A binder for this site on a bacterial DUF386 domain-containing protein has to cover aromatic and methionine side chains while satisfying the lysines, acids and asparagines scattered among them. Much of the surface is loop, so exposed backbone groups need partners too.

Target sequence: MAIFGNIEILKKQIKDTRFSTAFEYLTKVLNEKSEEYKRLKSYNLNAFEKIVLDKNNFALEQTYFSKDREKCFFEAHIKNIDVQFILEGEEIIEVDNIKNLNVYFKYNENMDLIKYGDSNFSSSIKLKKGDIAIFFPDDAHMPCIKINEPIKVIKTVVKVKV

Starting binder, a 66-residue minibinder: QKKKMSKEELRKKMEKIVEKMEKKGGGRKKKMDPEMEELQKEFDELVEIAADQGFEDLILKLFRSF

Co-folded model of the target and the binder:
Amino acid sequence: MAIFGNIEILKKQIKDTRFSTAFEYLTKVLNEKSEEYKRLKSYNLNAFEKIVLDKNNFALEQTYFSKDREKCFFEAHIKNIDVQFILEGEEIIEVDNIKNLNVYFKYNENMDLIKYGDSNFSSSIKLKKGDIAIFFPDDAHMPCIKINEPIKVIKTVVKVKV
Amino acid sequence: QKKKMSKEELRKKMEKIVEKMEKKGGGRKKKMDPEMEELQKEFDELVEIAADQGFEDLILKLFRSF
């Protein structure tokens, strides 16, 4: 079941040690003096870079403009839990259980990716700077949706091995 | 025996297939159909060639797995 909220609150409430590396890394991302913060702020638009954190964790650091819902899609992952964090900007992410959705892109093991068709009863979460969302394998999610106007988003997604 | 292709050739072919898949449903499909299944089969073969050659970054960037 998906979890979301402010990172400072959630890192105190979540005791699952699988997230320890993710929370340690994200604490650095928030620190304006860190290499991680400076790297994320330095990316050009449309950046997408893999950063290995340890044996069971890597991050996908990225920049993009939020976009119309019609250009977004539902996806899920089998091998990893998503820990999505917003450093700059804002967006909507829609969430639904994979059992309620039709597959239109079958699982590809190399990509750790399934894509799903649209939902009639998804939940919408609004995320801004300092917010985190955690998506488990059953949590199909549709990120990148603009709230009002398309704006630049700086995001990092930590992939945490199941 | 594994096929080999340059990283740039793989990127161009995979991008073309993604474009075709997106056009079929206004960017999103609600279920698989035979044409989509054939496109995905072709795409998955290219992904395997890329993986076998160590082009993991190409694989990850193409759909921007979130």
């Amino acid at each position: 079941m998906a979890i979301f909220g402010n990172i400072e609150i959630l890192k105190k409430q979540i005791k699952d040690t699988r997230f320890s590396t993710a929370f340690e890394y994200l604490t650095k991302v928030l620190n304006e003096k860190s290499e991680e913060y400076k790297r994320l702020k330095s990316y050009n638009l449309n950046a997408f870079e893999k950063i290995v954190l340890d044996k069971n964790n890597f991050a996908l650091e990225q920049t993009y403009f939020s976009k119309d819902r019609e250009k977004c899609f539902f996806e899920a992952h089998i091998k990893n839990i998503d820990v999505q964090f917003i450093l700059e900007g804002e967006e909507i992410i829609e969430v639904d259980n994979i059992k309620n959705l039709n597959v239109y892109f079958k699982y590809n093991e190399n990509m750790d990716l399934i894509k799903y068709g649209d939902s009639n009863f998804s939940s919408s979460i609004k995320l801004k700077k300092g917010d985190i969302a955690i998506f488990f394998p059953d949590d199909a999610h549709m990120p990148c949706i603009k709230i009002n106007e398309p704006i630049k988003v700086i995001k990092t997604v930590v992939k945490v091995k199941v | 025996q594994k096929k080999k292709m340059s990283k740039e050739e793989l990127r161009k072919k995979m991008e073309k297939i993604v474009e075709k898949m997106e056009k079929k449903g206004g960017g999103r499909k609600k279920k698989m159909d035979p044409e989509m299944e054939e496109l995905q089969k072709e795409f998955d073969e290219l992904v395997e060639i890329a993986a076998d050659q160590g082009f993991e970054d190409l694989i990850l960037k193409l759909f921007r797995s979130f």

None of these binders has been made or assayed, and all structures and binding effects are computed. Each variant is built on the current lead, initially the starting binder, and compared with it. Mutations are always in the binder, and target residues are marked as such.

The first variant is R28->Q + M32->R, in the loop after helix 1. R28 forms a salt bridge with target D118, while M32 pairs backbones with target V103 and rests on target Y104. The combination is predicted to reduce affinity. Q28 hydrogen-bonds to the target's D118 backbone and N120, but R32 finds no steady partner. Either the lost salt bridge or the lost loop contacts could be responsible.

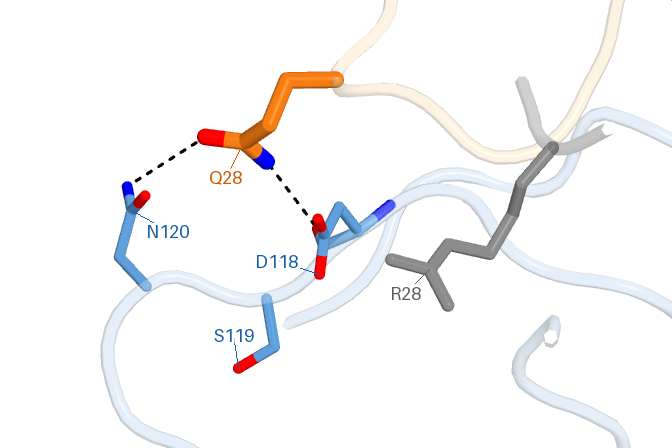
R28->Q near target D118, S119 and N120, with the old binder overlaid on the new pose, the old side chain gray, the new one orange and target residues blue. In every panel, a dashed line is a polar contact in that particular model; a bond that most other predictions lack is treated as absent in the text.

M32->V alone shortens the residue that meets target V103 and Y104. Its modelled consequence is that binding holds. V32 has no lasting contact, but the pose shifts and binder G26 and R28 find hydrogen bonds to target D118 and N102, respectively, which may compensate. The lead is unchanged.

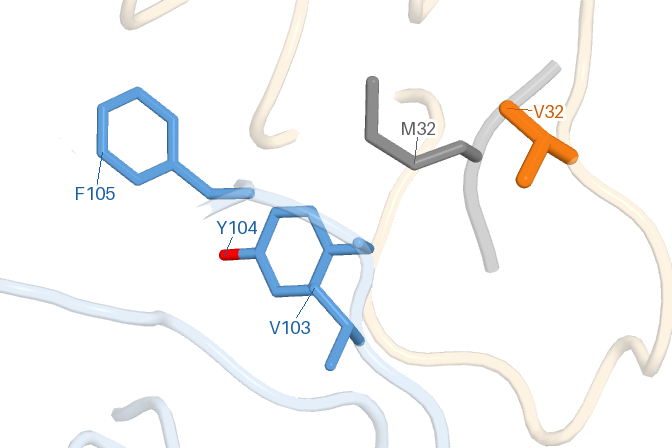
M32->V beside target V103, Y104 and F105.

In helix 2, M36->L + E48->D changes residues that only graze target Y104 and N110, respectively. Adding the pair should leave binding about the same. D48 hydrogen-bonds to target N110, and a shifted pose brings binder E22 to target Y104 and K115. Binder F63 leaves target F105, however, so gains and losses may cancel. Neither mutation is kept.

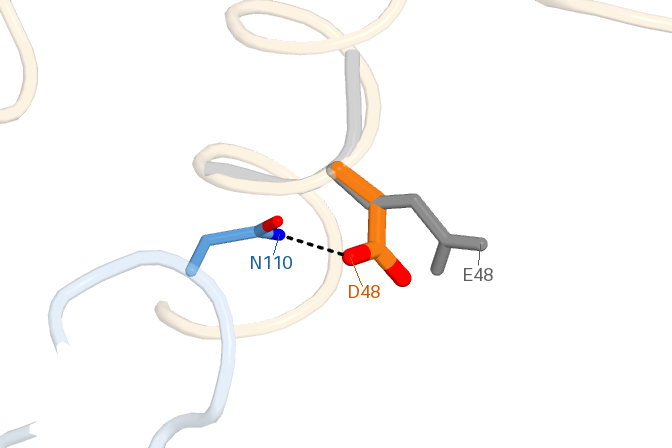
E48->D beside target N110.

D44->Y + L60->I replaces a hydrogen-bond partner of target N108 in helix 2 and a helix 3 leucine lying against target F48 and K50. When introduced, the pair greatly impairs predicted binding. Y44 spreads over target F105, K106 and N108, bonding to the target K106 backbone instead, and I60 retains only target F48. Binder F43 loses target F105, suggesting that the tyrosine crowds its neighbours, though either mutation may contribute.

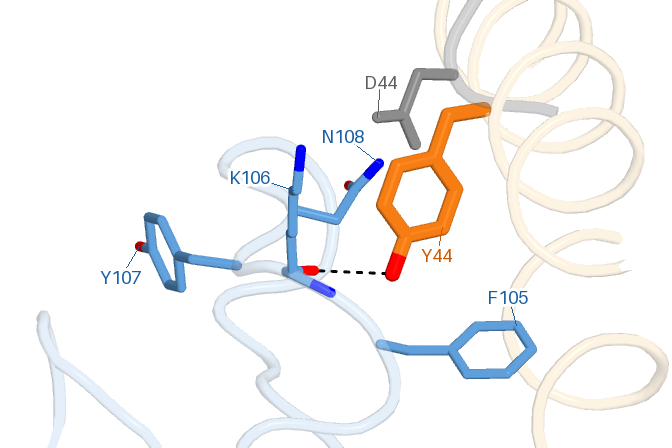
D44->Y among target F105, K106, Y107 and N108.

E56->W removes the helix 3 acid that pairs with target K50. The change is computed to be affinity-neutral and is not kept. W56 leans on target N110, perhaps making up in buried surface for the lost salt bridge.

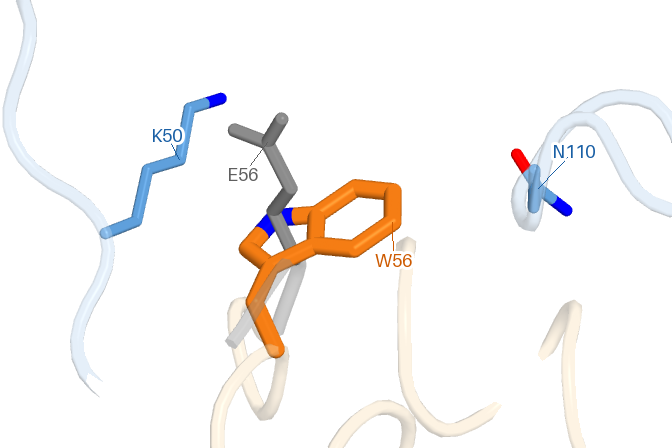
E56->W with target K50 and N110.

R28->K + K31->F alters the salt-bridge partner of target D118 and a loop lysine that skims target N102, V103 and Y104. For this pair, predicted binding holds, and the lead stays. Both new residues make only glancing contact, which suggests that the salt bridge is dispensable here.

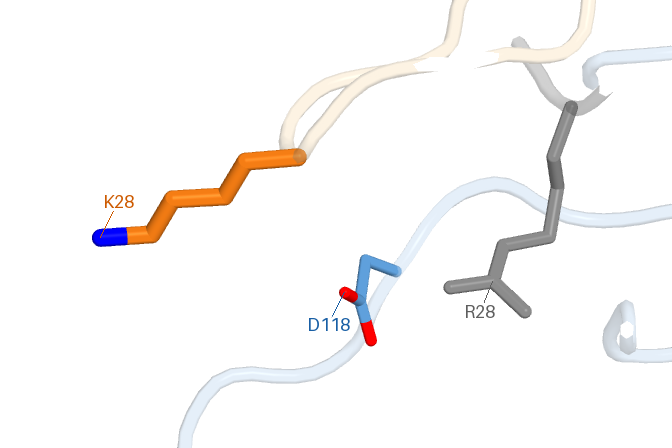
R28->K near target D118, with the old binder overlaid on the new pose.

F66->E changes the last residue, whose ring lies against target Q62, Y64, P143 and C144 and whose backbone bonds to target E75, H77, H141 and K159. This mutation should make binding tighter. E66 only brushes a largely polar group that includes target H77, Q84 and K159, while binder S65 gains contact with target F73. These contacts do not readily explain the gain. The variant becomes the current lead.

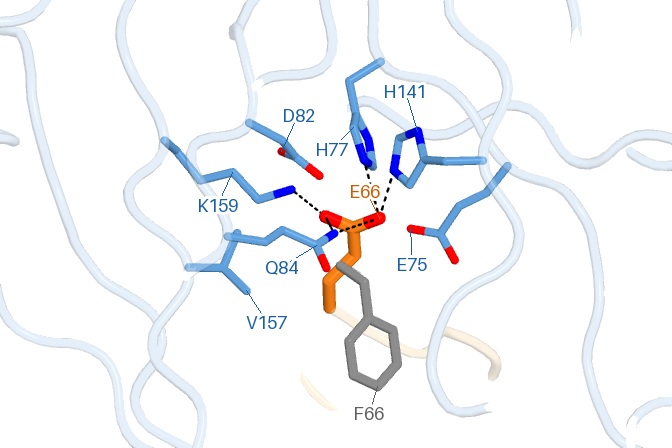
F66->E among target E75, H77, D82, Q84, H141, V157 and K159.

In R28->K + V47->A, the arginine starts against target D118 and the helix 2 valine against target N110 and M111. Together the mutations impair modelled binding. Both new side chains make only faint contact. Since R28->K was tolerated in an earlier pair, lost valine packing is the likelier cause, although it is not isolated.

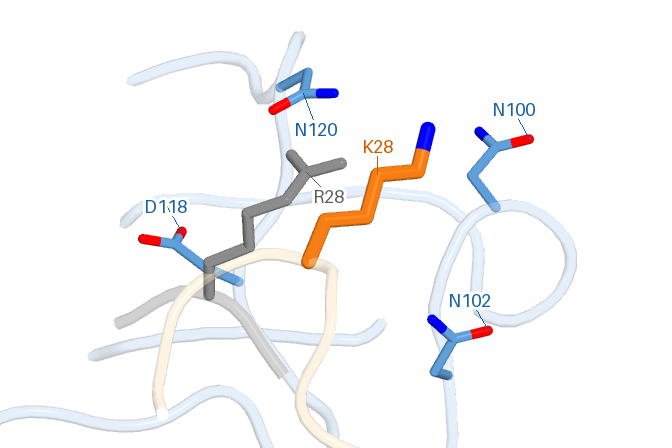
R28->K near target N102, D118 and N120, with the old binder overlaid on the new pose.

M32->F + L60->V replaces a methionine now lying along target Y104, F105 and K106 and a leucine touching target K50. The variant is predicted to reduce affinity sharply. F32 has no stable contact, and although V60 still reaches target K50, the pose shifts and binder E56 loses its salt bridge there. A rigid ring and a shorter, branched side chain may each fit less well.

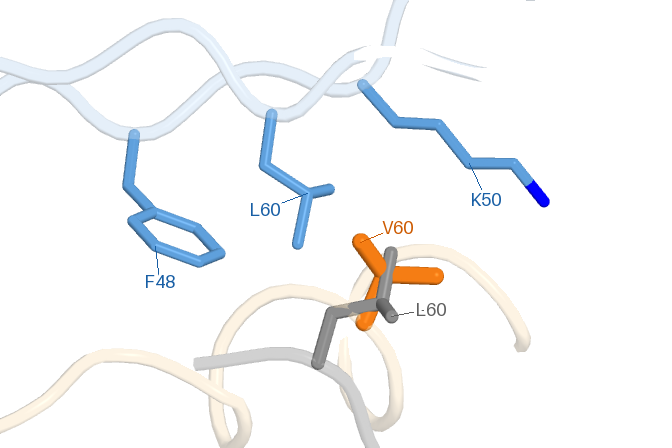
Binder L60->V with the target's F48, K50 and L60.

G27->Y adds a ring where the loop just grazes target C72 and D118. In the model, binding stays about level. Y27 settles against target F73 and binder E66 reaches target Y64, but the added contact brings no evident benefit and the mutation is dropped.

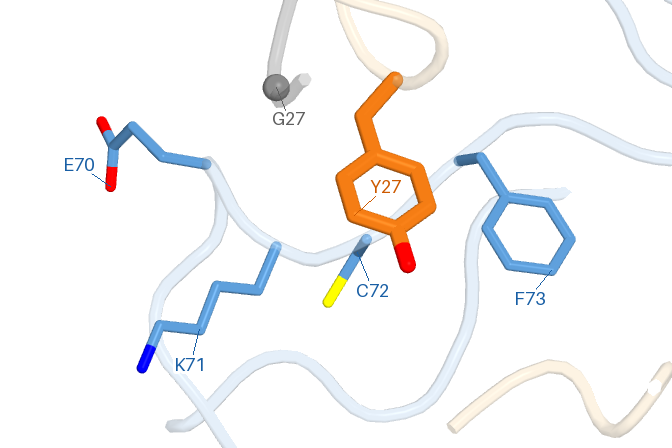
G27->Y beside target E70, K71, C72 and F73.

F43->Y + F63->A changes two rings that share target F105. F43, in helix 2, also touches target M111, and F63, in helix 3, meets target K115. Adding both mutations is expected to tighten binding. Y43 keeps the old partners, A63 sits against target M111, and binder E22 gains a hydrogen bond to target Y104 and a salt bridge to target K115. Removing bulk may let helix 1 settle closer, but the two effects cannot be separated. Both mutations join the lead.

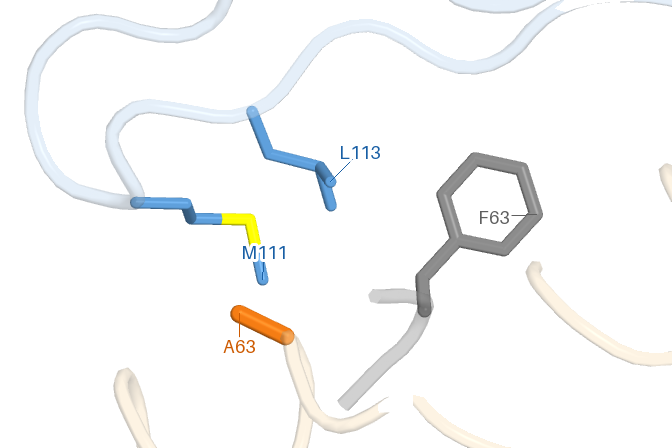
F63->A near target M111 and L113, with the old binder overlaid on the new pose.

K29->N + E66->F changes a loop lysine with no steady partner and the terminal glutamate, which now touches target Y64 and bonds through its backbone to target K67. When introduced, the pair improves predicted binding and is carried forward. The restored ring lies against target N46, F48, Q62 and Y64, a partly different site from its original one. Position 66 has now changed in both directions with a gain, so its preference may depend on the surrounding design, and N29 could also contribute.

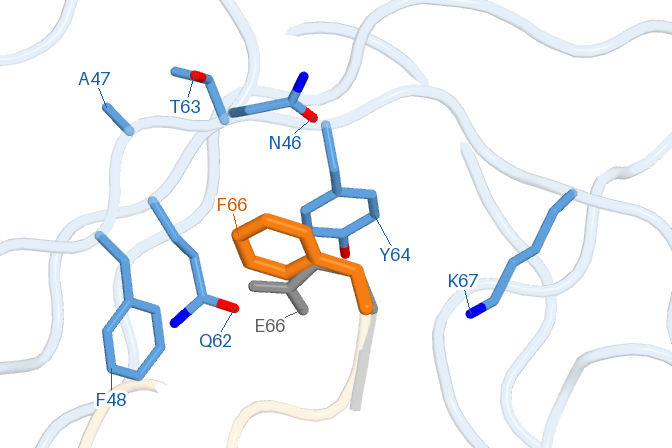
E66->F among target N46, F48, Q62, Y64 and K67.

A63->G + S65->W removes a methyl group touching target M111 and a tail serine hydrogen-bonded to target K67 and E75. This is computed to be an affinity-reducing change. G63 makes a backbone bond to target K115, W65 finds no steady partner, and binder E22 loses target Y104 and K115. Glycine may loosen the helix end, while tryptophan may be too large for the serine's polar niche.

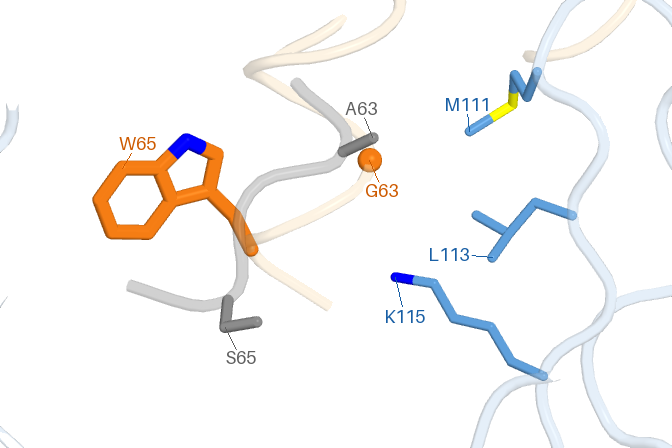
S65->W + A63->G with target M111, L113 and K115, the old binder overlaid on the new pose.

K30->R + M36->F changes a loop residue and a helix 2 residue that both rest on target Y104. The predicted consequence is that binding worsens. R30 adds a hydrogen bond to that tyrosine and F36 extends to target F105, but the pose shifts and binder E22 disengages. The larger groups may compete with it for room.

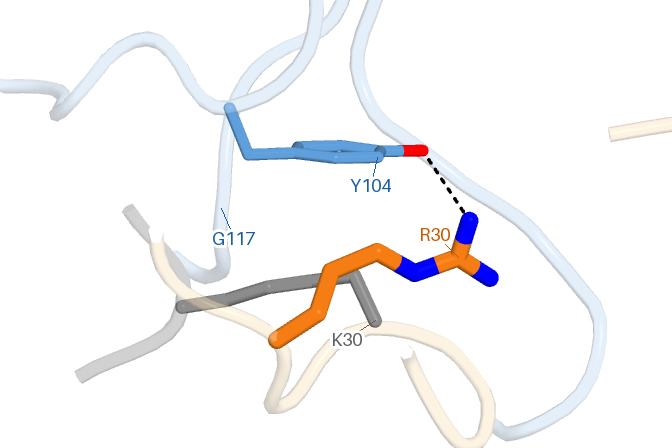
K30->R beside target Y104 and G117.

K30->Y + V47->H puts rings in place of the lysine on target Y104 and the valine on target N110. Adding them should make binding much weaker. Both keep their partners, with Y30 adding a backbone bond to target N102 and H47 reaching target M111. However, the hydrogen bonds from binder E22 to target Y104 and from binder M32 to target V103 disappear, possibly displaced by the extra bulk.

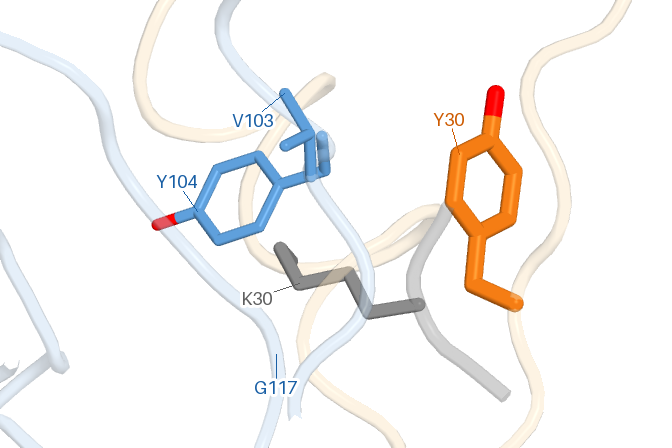
K30->Y beside target V103, Y104 and G117.

Y43->H + A63->V alters two residues against target M111, the tyrosine also covering target F105. Once introduced, they impair binding in the model. H43 keeps both partners and V63 adds target F48, yet the pose moves and binder E22 loses its contacts. A smaller, more polar ring may cover the patch less well, or added bulk at 63 may hold the binder away.

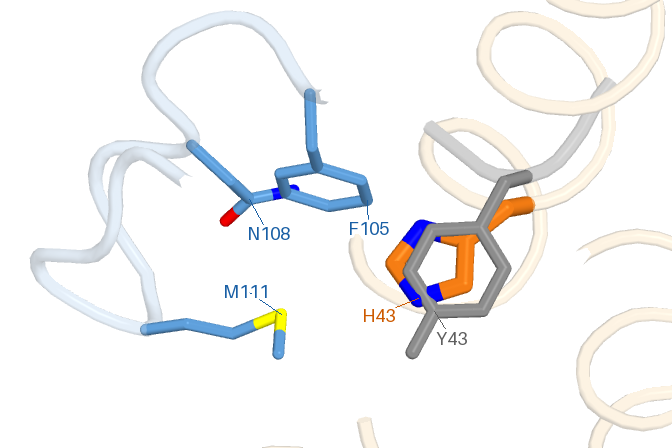
Y43->H with target F105, N108 and M111.

V18->I + Q40->K changes a helix 1 valine that skims target K115 and a helix 2 glutamine that lies on target F105 and K106, bonding to the latter's backbone. The variant is predicted to be strongly affinity-reducing. I18 has no steady contact, K40 retains only target F105, and the shifted pose frees binder E22. Losing the backbone bond while placing a positive charge near target K106 is a plausible cause.

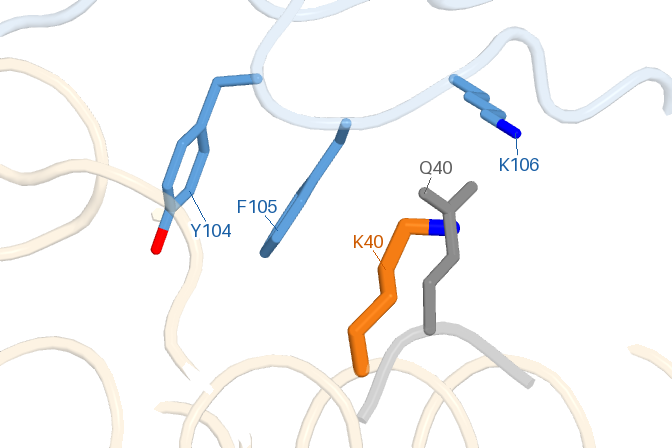
Q40->K beside target Y104, F105 and K106.

M32->R + Y43->N replaces the methionine along target V103, Y104 and K106 and the ring on target F105 and M111. Here computed binding worsens. R32 bonds to the target Y104 backbone but sits near the like charge of target K106, and N43 hardly reaches its neighbours. Repulsion and lost nonpolar cover may both count.

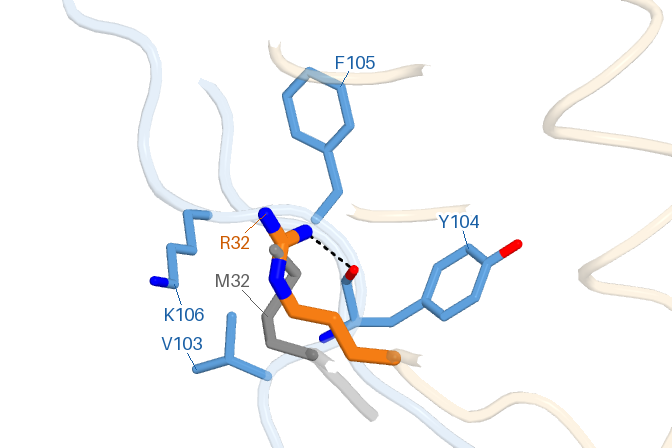
M32->R among target V103, Y104, F105 and K106.

G27->A + E56->Q changes a glycine that pairs backbones with target D118 and the acid that bridges to target K50. These mutations should make binding weaker. In a shifted pose, A27 moves to target F73 and Y104, Q56 has no steady partner, and binder E22 again disengages. Because E56->W was tolerated earlier, a disturbed loop is a reasonable suspect, though G27->Y was also tolerated before that backbone bond formed.

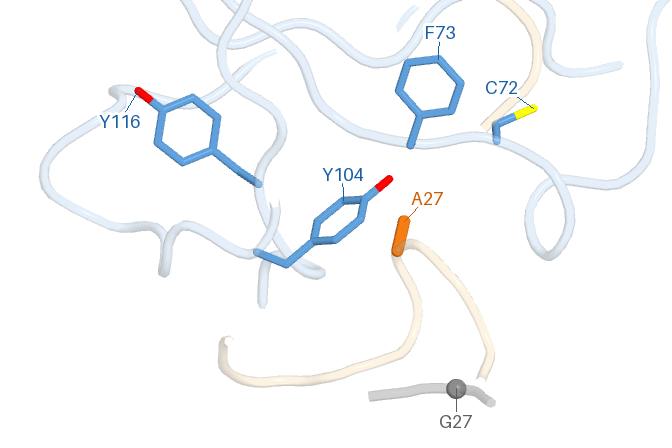
G27->A with target C72, F73, Y104 and Y116.

The best design overall is the current lead, which carries K29->N + F43->Y + F63->A, with position 66 back to phenylalanine. It is predicted to bind far better than the start, and its interface is modelled with confidence.

Final sequence: QKKKMSKEELRKKMEKIVEKMEKKGGGRNKKMDPEMEELQKEYDELVEIAADQGFEDLILKLARSF

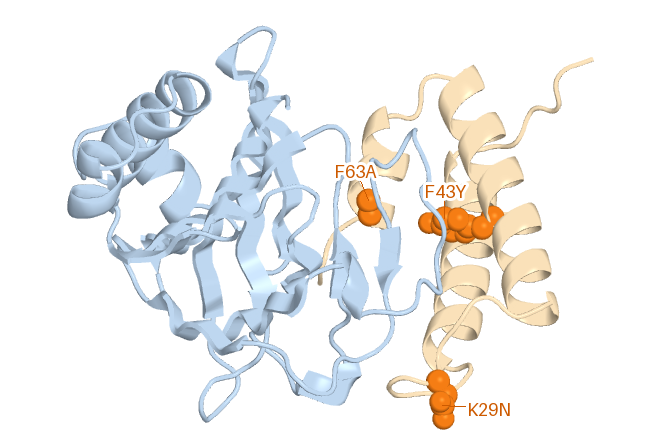
The final complex, with the target pale blue, the binder pale orange and the side chains that differ from the start as orange spheres.

The predictions favor a binder that covers target F105 and M111 with an aromatic ring at 43 paired with a small alanine at 63, supported by binder M21 and I59. Around this patch they favor keeping Q40 and D44 for hydrogen bonds to the target's K106 backbone and N108, valine at 47 against target N110, and leucine at 60 against target K50. In the loop, G27 and a flexible, uncharged M32 pair with the target's backbone. At the tail, a small polar S65 reaches target E75, and in this design F66 lies against target F48 and Y64. Most of these preferences come from paired mutations, so individual assignments are tentative.

The predictions also favor leaving room for the acidic E22 to reach target Y104 and K115. Every weaker variant of the final design loses some or all of that interaction, although gaining it in an earlier variant was not enough to improve predicted binding. The changes to avoid are positive charge near target K106, bulky rings at 44, 47 or 65, and smaller polar residues at 43. Extra contact at one position is seldom predicted to help when it displaces hydrogen bonds elsewhere.